A nanobody against a DUF4399 domain-containing protein

The nanobody covers a patch of loops and strands on its target, a DUF4399 domain-containing protein. Most of this surface belongs to one stretch of chain, where a loop with polar and aromatic side chains runs into a strand with acidic and hydrophobic ones. Every structure here is computed, and each effect reflects how a model rates the predicted interface, with nothing measured in the laboratory.

Target sequence: MKHSLLIKTLFAATLGLMFSLSSYAYGHAHVSIAYPKDGAVVQSPVVVKFSLEGMTLAPAGTGGPNSGHHHLIVDGELPDLKKPMGGSVTHFGKAQSETVLELAPGKHTLQLILGDKTHTPHMEPVISKKITITVK

Starting nanobody: QVQLQESGGGLVQAGGSLRLSCAASGSFFSKFDLGWYRQAPGKLRELVAAILIFGGNEYADSVKGRFTISRDNAKNTVYLQMNSLKAEDTAVYYCNAEVFIGLRRYDYWGQGTQVTVSS

Co-folded model of the target and the binder:
């Protein structure tokens, strides 16, 4: 396992380079809300699962140019894409990919945006579709 | 209110090991995302390791394979096992506990414990 991990760590570092080079070659990172689905009817507390492809998930304050961490927008608009994101979004600076929200009954919108190590959206912003859910 | 108290820091020679502990007061320990951060003089505080309620453990690249984070919910304690220590690991180490309630993020910090790695 650990020798396989060392080979896989070198391979993962190579894959990390390939993901950085592949971010150049693919030309896109993609983020989505894996759960709940757009249009879902759910109960609070609401489990929300994030999905990120084409970019390395890294904690705040760390990571290279093709890395970031999730920021969640609930019932709001996109922030200024050229400035560090502030209190209008919930940031997940320990590289979390899942959370649980306490939401009042009714309709809510959810949307993800990636921030770099300084909580600033990338030059090519990585933004999910906005979904609408109904909380019973 | 949550209070965090680190222990286990000290002076250690390069190649040595230390185990940091962080005891938490209050309720809801099992619901926290927990982390160890460090800050060297003149540098920004950085995440070293995290243990998440949802998902696995996270590590800074510089400590992967050398450091291990673990938690004991019965003792309300989070640990950082630090092996193969290097001079660049010298820093004040801080325990952090984070919880999301509603749309708000709350976090709590310990006062820190010094780790000094001599050559």

Numbering is sequential along each chain and follows no antibody scheme. At the start, target Lys94 lies among binder Tyr37, Leu47, Ala50, Leu52, Asn96 and Glu98. The binder's CDR2 loop reaches target Glu98, Thr99 and Val100, while CDR3 covers target Thr90, His91 and Phe92. Each step makes one or more swaps in the parent sequence, meaning the best nanobody so far, and is compared with it.

Step 1. Asn96→Tyr in CDR3 has a large negative predicted effect. Binder Asn96 hydrogen-bonds to target Lys94, whereas the variant cannot be placed reliably on the target. A tyrosine ring is probably too bulky for the space around the lysine.

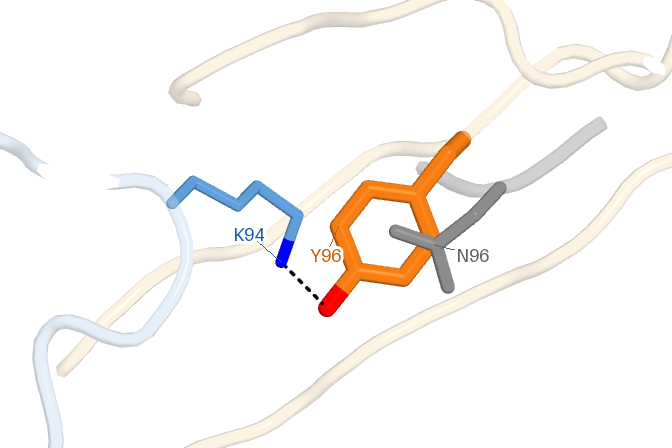
Asn96→Tyr beside target Lys94, with the old side chain in gray, the new one in orange and the target residue in blue. In every panel, a dashed line is a polar contact in that particular model; some don't hold up in repeat predictions, and the text doesn't count them.

Step 2. With Phe54→Trp in CDR2, predicted affinity falls sharply. The phenylalanine lies against target Glu98, Thr99 and Val100, and tryptophan keeps the outer two but loses Thr99. The larger ring may sit less snugly on this strand.

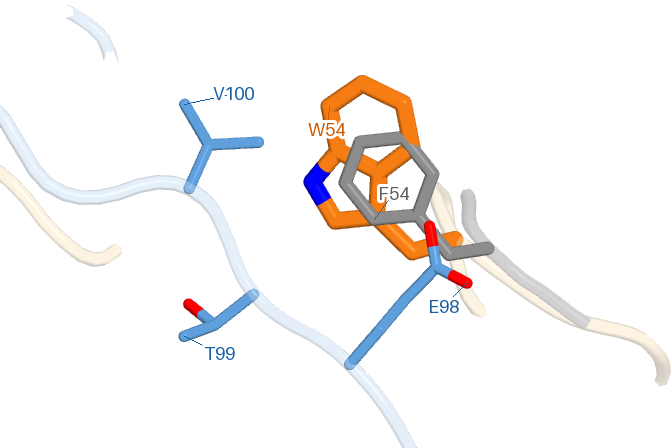
Phe54→Trp beside target Glu98, Thr99 and Val100.

Step 3. Phe54→Asn gives a poorer predicted binder. Of the three target residues under the ring, asparagine only grazes Glu98, which suggests that a short polar side chain covers too little of the strand. A new contact between binder Glu58 and target Ala95 does not make up the difference.

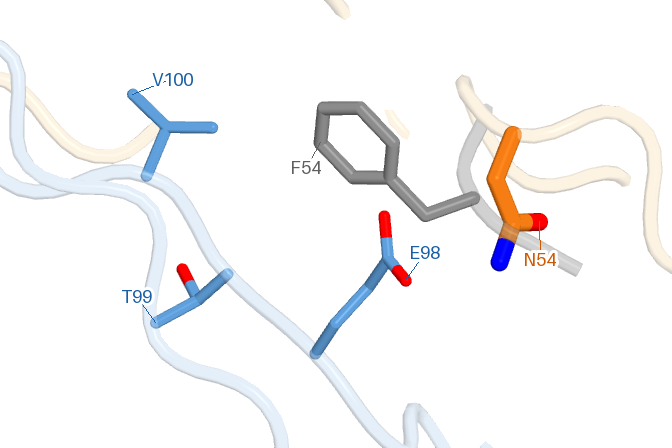
Phe54→Asn with target Glu98, Thr99 and Val100.

Step 4. Phe54→Val and Glu58→Gly in CDR2, together with Asn96→Tyr, bring a large predicted loss. In the parent sequence, Phe54 covers the strand, Glu58 brushes target Lys94 and Ala95, and Asn96 bonds to that lysine. The variant has no dependable modelled position. Tyr96 is damaging alone and could account for the result, so little can be said about the other two swaps.

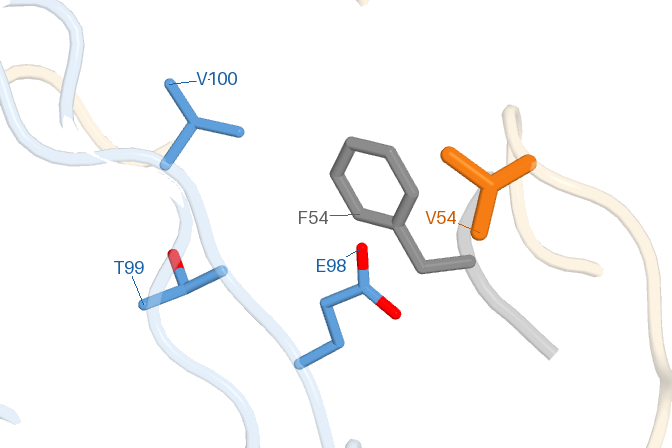
Phe54→Val, with the variant overlaid on the parent's pose, near target Glu98, Thr99 and Val100.

Step 5. Gly55→Glu in CDR2 raises predicted affinity. Glycine makes no lasting contact, but glutamate rests against target Gln96 and hydrogen-bonds to the side chain of target Ser97 and the backbone of target Ser97 and Glu98. These polar contacts where loop meets strand appear to outweigh the lost contact between binder Ala50 and target Lys94. Glu55 joins the parent sequence.

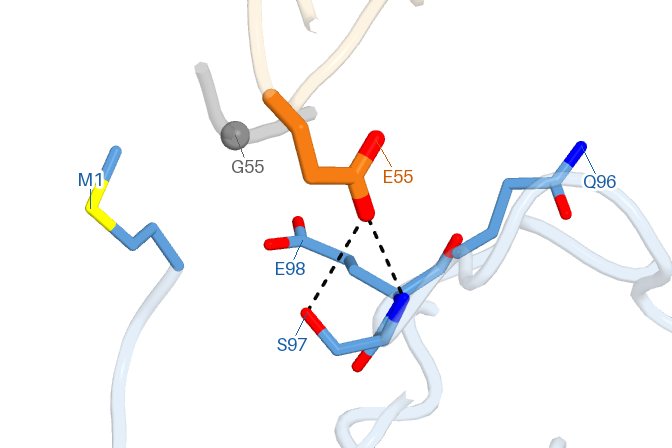
Gly55→Glu with target Gln96, Ser97 and Glu98.

Step 6. After Gly102→Lys in CDR3, predicted affinity is much lower. The glycine skims target Leu101 and Glu102, so a lysine might seem to have an acidic partner nearby, yet the variant's placement is uncertain. The loop may depend on glycine's small size or backbone freedom.

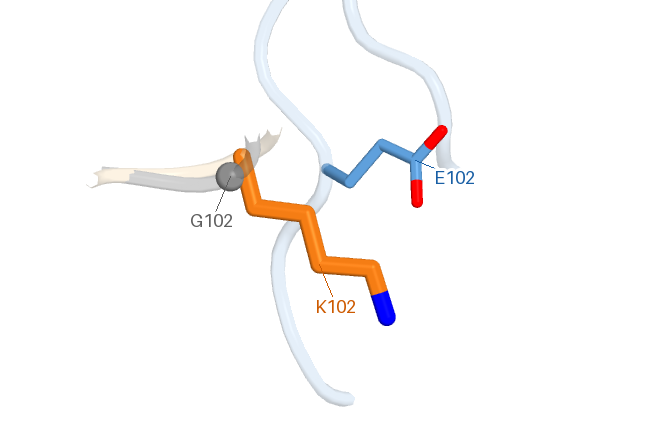
Gly102→Lys, superposed on the parent's pose, beside target Glu102.

Step 7. Phe54→Trp, now alongside Glu55, makes a much poorer predicted binder. Phe54 still lies on target Glu98, Thr99 and Val100, and this time its replacement yields no trustworthy complex. The neighbouring glutamate evidently does not make the larger ring acceptable.

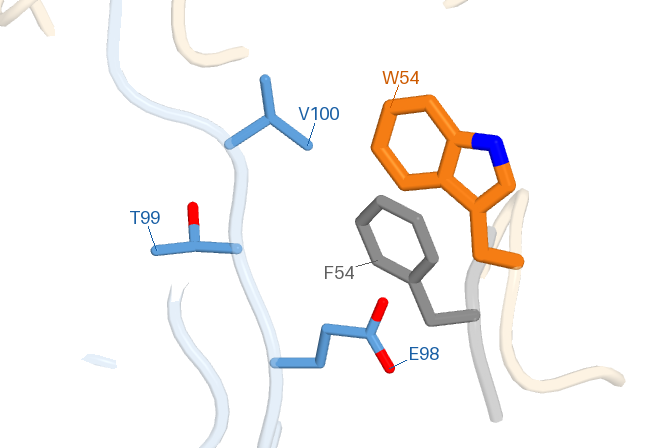
Phe54→Trp, overlaid on the parent's pose, with target Glu98, Thr99 and Val100.

Step 8. For Gly35→Ala in CDR1, the predicted effect is negative. The added methyl presses against target Lys94, which glycine hardly reaches, and the backbone of binder Leu103 loses its hydrogen bond to target Thr90. An extra contact in an already crowded site may nudge the rest of the interface out of place.

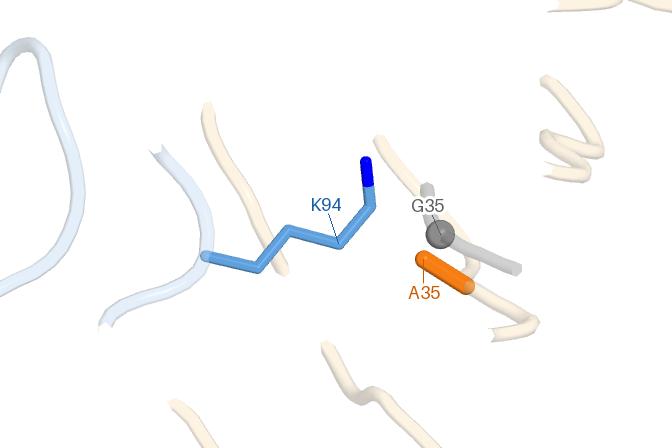
Gly35→Ala next to target Lys94.

Step 9. Glu98→Asn in the binder's CDR3 causes a steep fall in predicted affinity. This glutamate forms a salt bridge with target Lys94 and a hydrogen bond with target Gln96, and without it the model finds no convincing arrangement. Asparagine is shorter and neutral, so the likely cost is leaving an enclosed lysine without its salt-bridge partner.

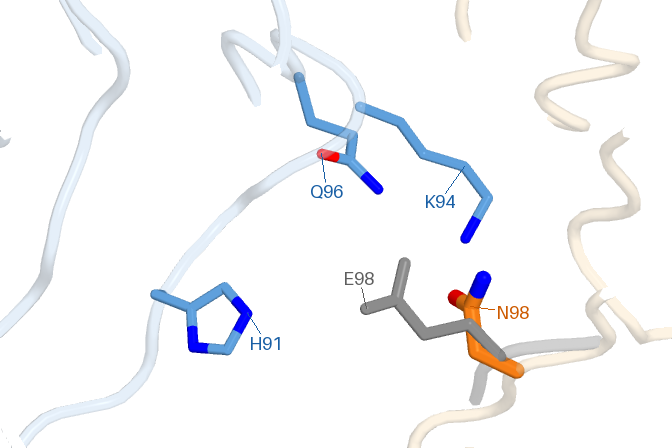
Binder Glu98→Asn, superposed on the parent's pose, with target His91, Lys94 and Gln96.

Step 10. Leu52→Val in CDR2, with Phe100→Lys and Leu103→Ile in CDR3, has a strongly negative predicted effect. Before the swaps, binder Leu52 touches target Lys94 and Gln96, Phe100 lies on target Thr90 and Phe92, and Leu103 meets target Val74. The new contacts cannot be read with confidence. Putting a charge on a largely nonpolar patch is a plausible cause, but either reshaped leucine site could contribute.

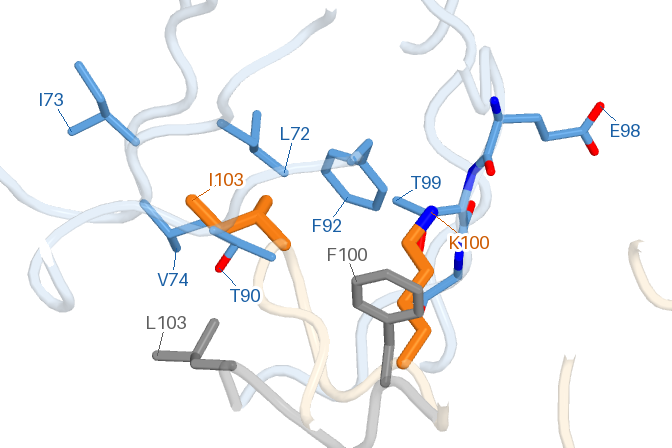
Leu103→Ile and Phe100→Lys, overlaid on the parent's pose, near target Val74, Thr90 and Phe92.

Step 11. Glu58→Lys in CDR2 gives a better predicted binder. Neither side chain holds a steady contact with the target at this stage. Binder Glu55 settles against target Ser97 while losing its hydrogen bonds to that side chain and to the backbone of target Glu98. These contacts do not explain the gain. Lys58 is carried forward with Glu55.

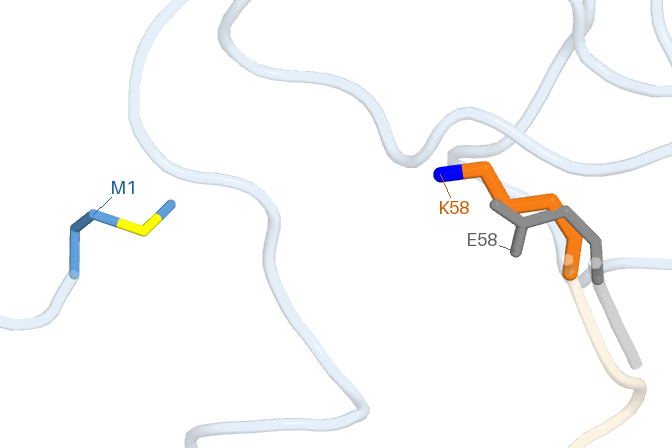
Glu58→Lys shown with target Met1.

Step 12. Combining Leu52→Phe in CDR2 with Gly102→Pro and Arg105→Tyr in CDR3 lowers predicted affinity greatly. In the parent sequence, Leu52 flanks target Lys94 and Gln96, Gly102 grazes target Leu101 and Glu102, and Arg105 leans on target His91. No reliable binding geometry emerges for the variant. Crowding near the lysine or a stiffened CDR3 could be responsible, but the swaps cannot be judged separately.

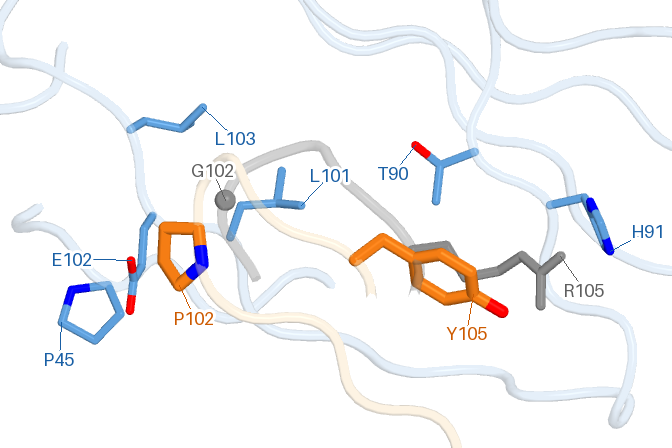
Arg105→Tyr and Gly102→Pro, superposed on the parent's pose, near target Thr90, His91, Leu101 and Glu102.

Step 13. Asp33→Glu in CDR1 results in a predicted loss. Both acids hydrogen-bond to target Gln96. Elsewhere, binder Arg105 gains a contact with target Thr90, while binder Leu103 loses its backbone bond to it. Keeping the Gln96 bond with a longer side chain may require a less favorable fit.

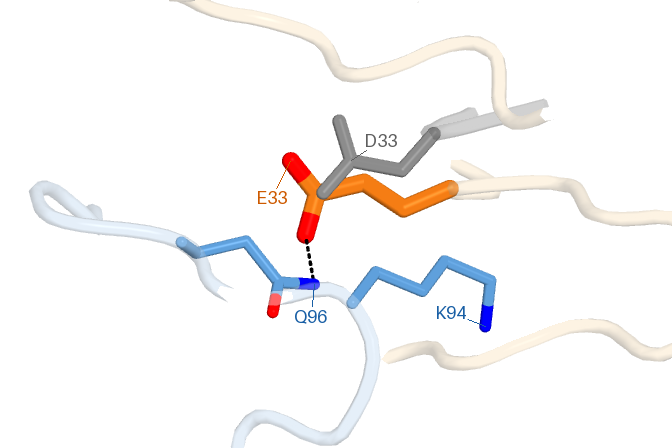
Asp33→Glu with target Lys94 and Gln96.

Step 14. With Phe100→Thr in CDR3, predicted affinity is far lower. The ring's contacts with target Thr90 and Phe92 disappear, and threonine only brushes target Thr99, Val100 and Leu101. Binder Arg105 shifts its packing from target His91 to Thr90 and Phe92 and bonds to the His91 backbone, while binder Leu103 loses its bond to Thr90. Threonine is probably too small and polar for this patch, and the arginine seems an inadequate substitute.

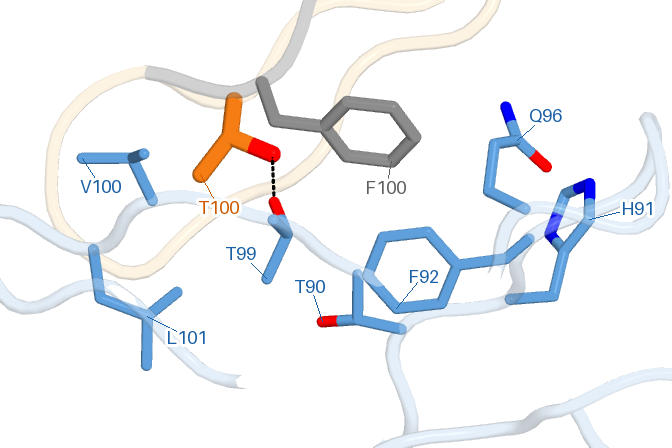
Phe100→Thr among target Thr90, Phe92, Thr99, Val100 and Leu101.

Step 15. Phe54→Leu, Phe100→Ile and Arg105→Gln together produce a predicted gain. Leu54 keeps the contacts with target Glu98, Thr99 and Val100, and Ile100 keeps those with target Thr90 and Phe92, suggesting that neither site requires an aromatic ring. Gln105 stays against target His91 and adds a hydrogen bond to its backbone. No single swap can take the credit, and all three enter the parent sequence. Binder Glu55 also gains a contact with target Glu98. The bond from binder Leu103 to target Thr90 is lost here too, so its absence alone is a doubtful explanation for the earlier losses.

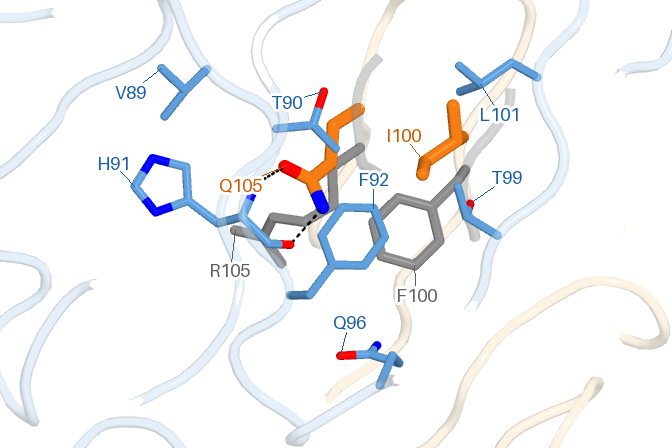
Phe100→Ile and Arg105→Gln with target Thr90, His91 and Phe92.

Step 16. Leu54→Glu lowers predicted affinity. The glutamate still touches target Glu98 and Val100 but loses Thr99, and its negative charge sits close to that of target Glu98. Repulsion and reduced hydrophobic cover probably both contribute, and Leu54 stays.

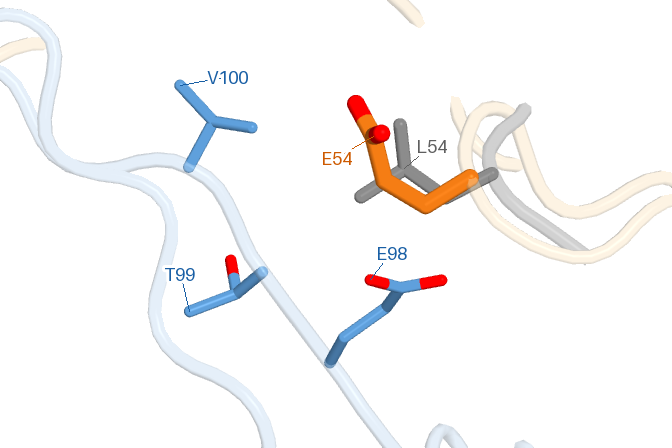
Leu54→Glu beside target Glu98, Thr99 and Val100.

The best design is the one from step 15, carrying Phe54→Leu, Gly55→Glu, Glu58→Lys, Phe100→Ile and Arg105→Gln. It is a far better predicted binder than the starting nanobody, and its interface is modelled with confidence.

Final nanobody: QVQLQESGGGLVQAGGSLRLSCAASGSFFSKFDLGWYRQAPGKLRELVAAILILEGNKYADSVKGRFTISRDNAKNTVYLQMNSLKAEDTAVYYCNAEVIIGLRQYDYWGQGTQVTVSS

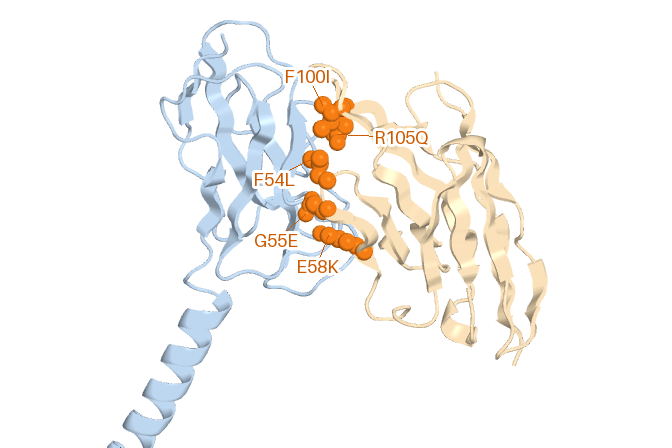
The whole final complex, with the target in pale blue, the binder in pale orange and the side chains that differ from the start as orange spheres.

Against this target, the predictions favor a close-fitting pocket around target Lys94. Binder Glu98 supplies the opposite charge and Asn96 a hydrogen bond, while Tyr37, Leu47 and Leu52 form the walls. Nearby in the binder, glycine is preferred to alanine at position 35, and aspartate to glutamate at position 33, which bonds to target Gln96.

Around this pocket they favor medium to fairly large hydrophobic side chains: leucine or phenylalanine at binder position 54 on the strand, and isoleucine or phenylalanine at position 100 over target Thr90 and Phe92. Polar side chains that reach the target's backbone complete the final model, with binder Glu55 bonding to Ser97, Lys58 to Ala95 and Gln105 to His91, although the Lys58 bond is not seen when that swap is first made.

The predictions argue against adding bulk around target Lys94 or removing its salt bridge. In the binder, they also disfavor tryptophan, asparagine or glutamate at position 54, a small polar residue at position 100, and lysine in place of Gly102.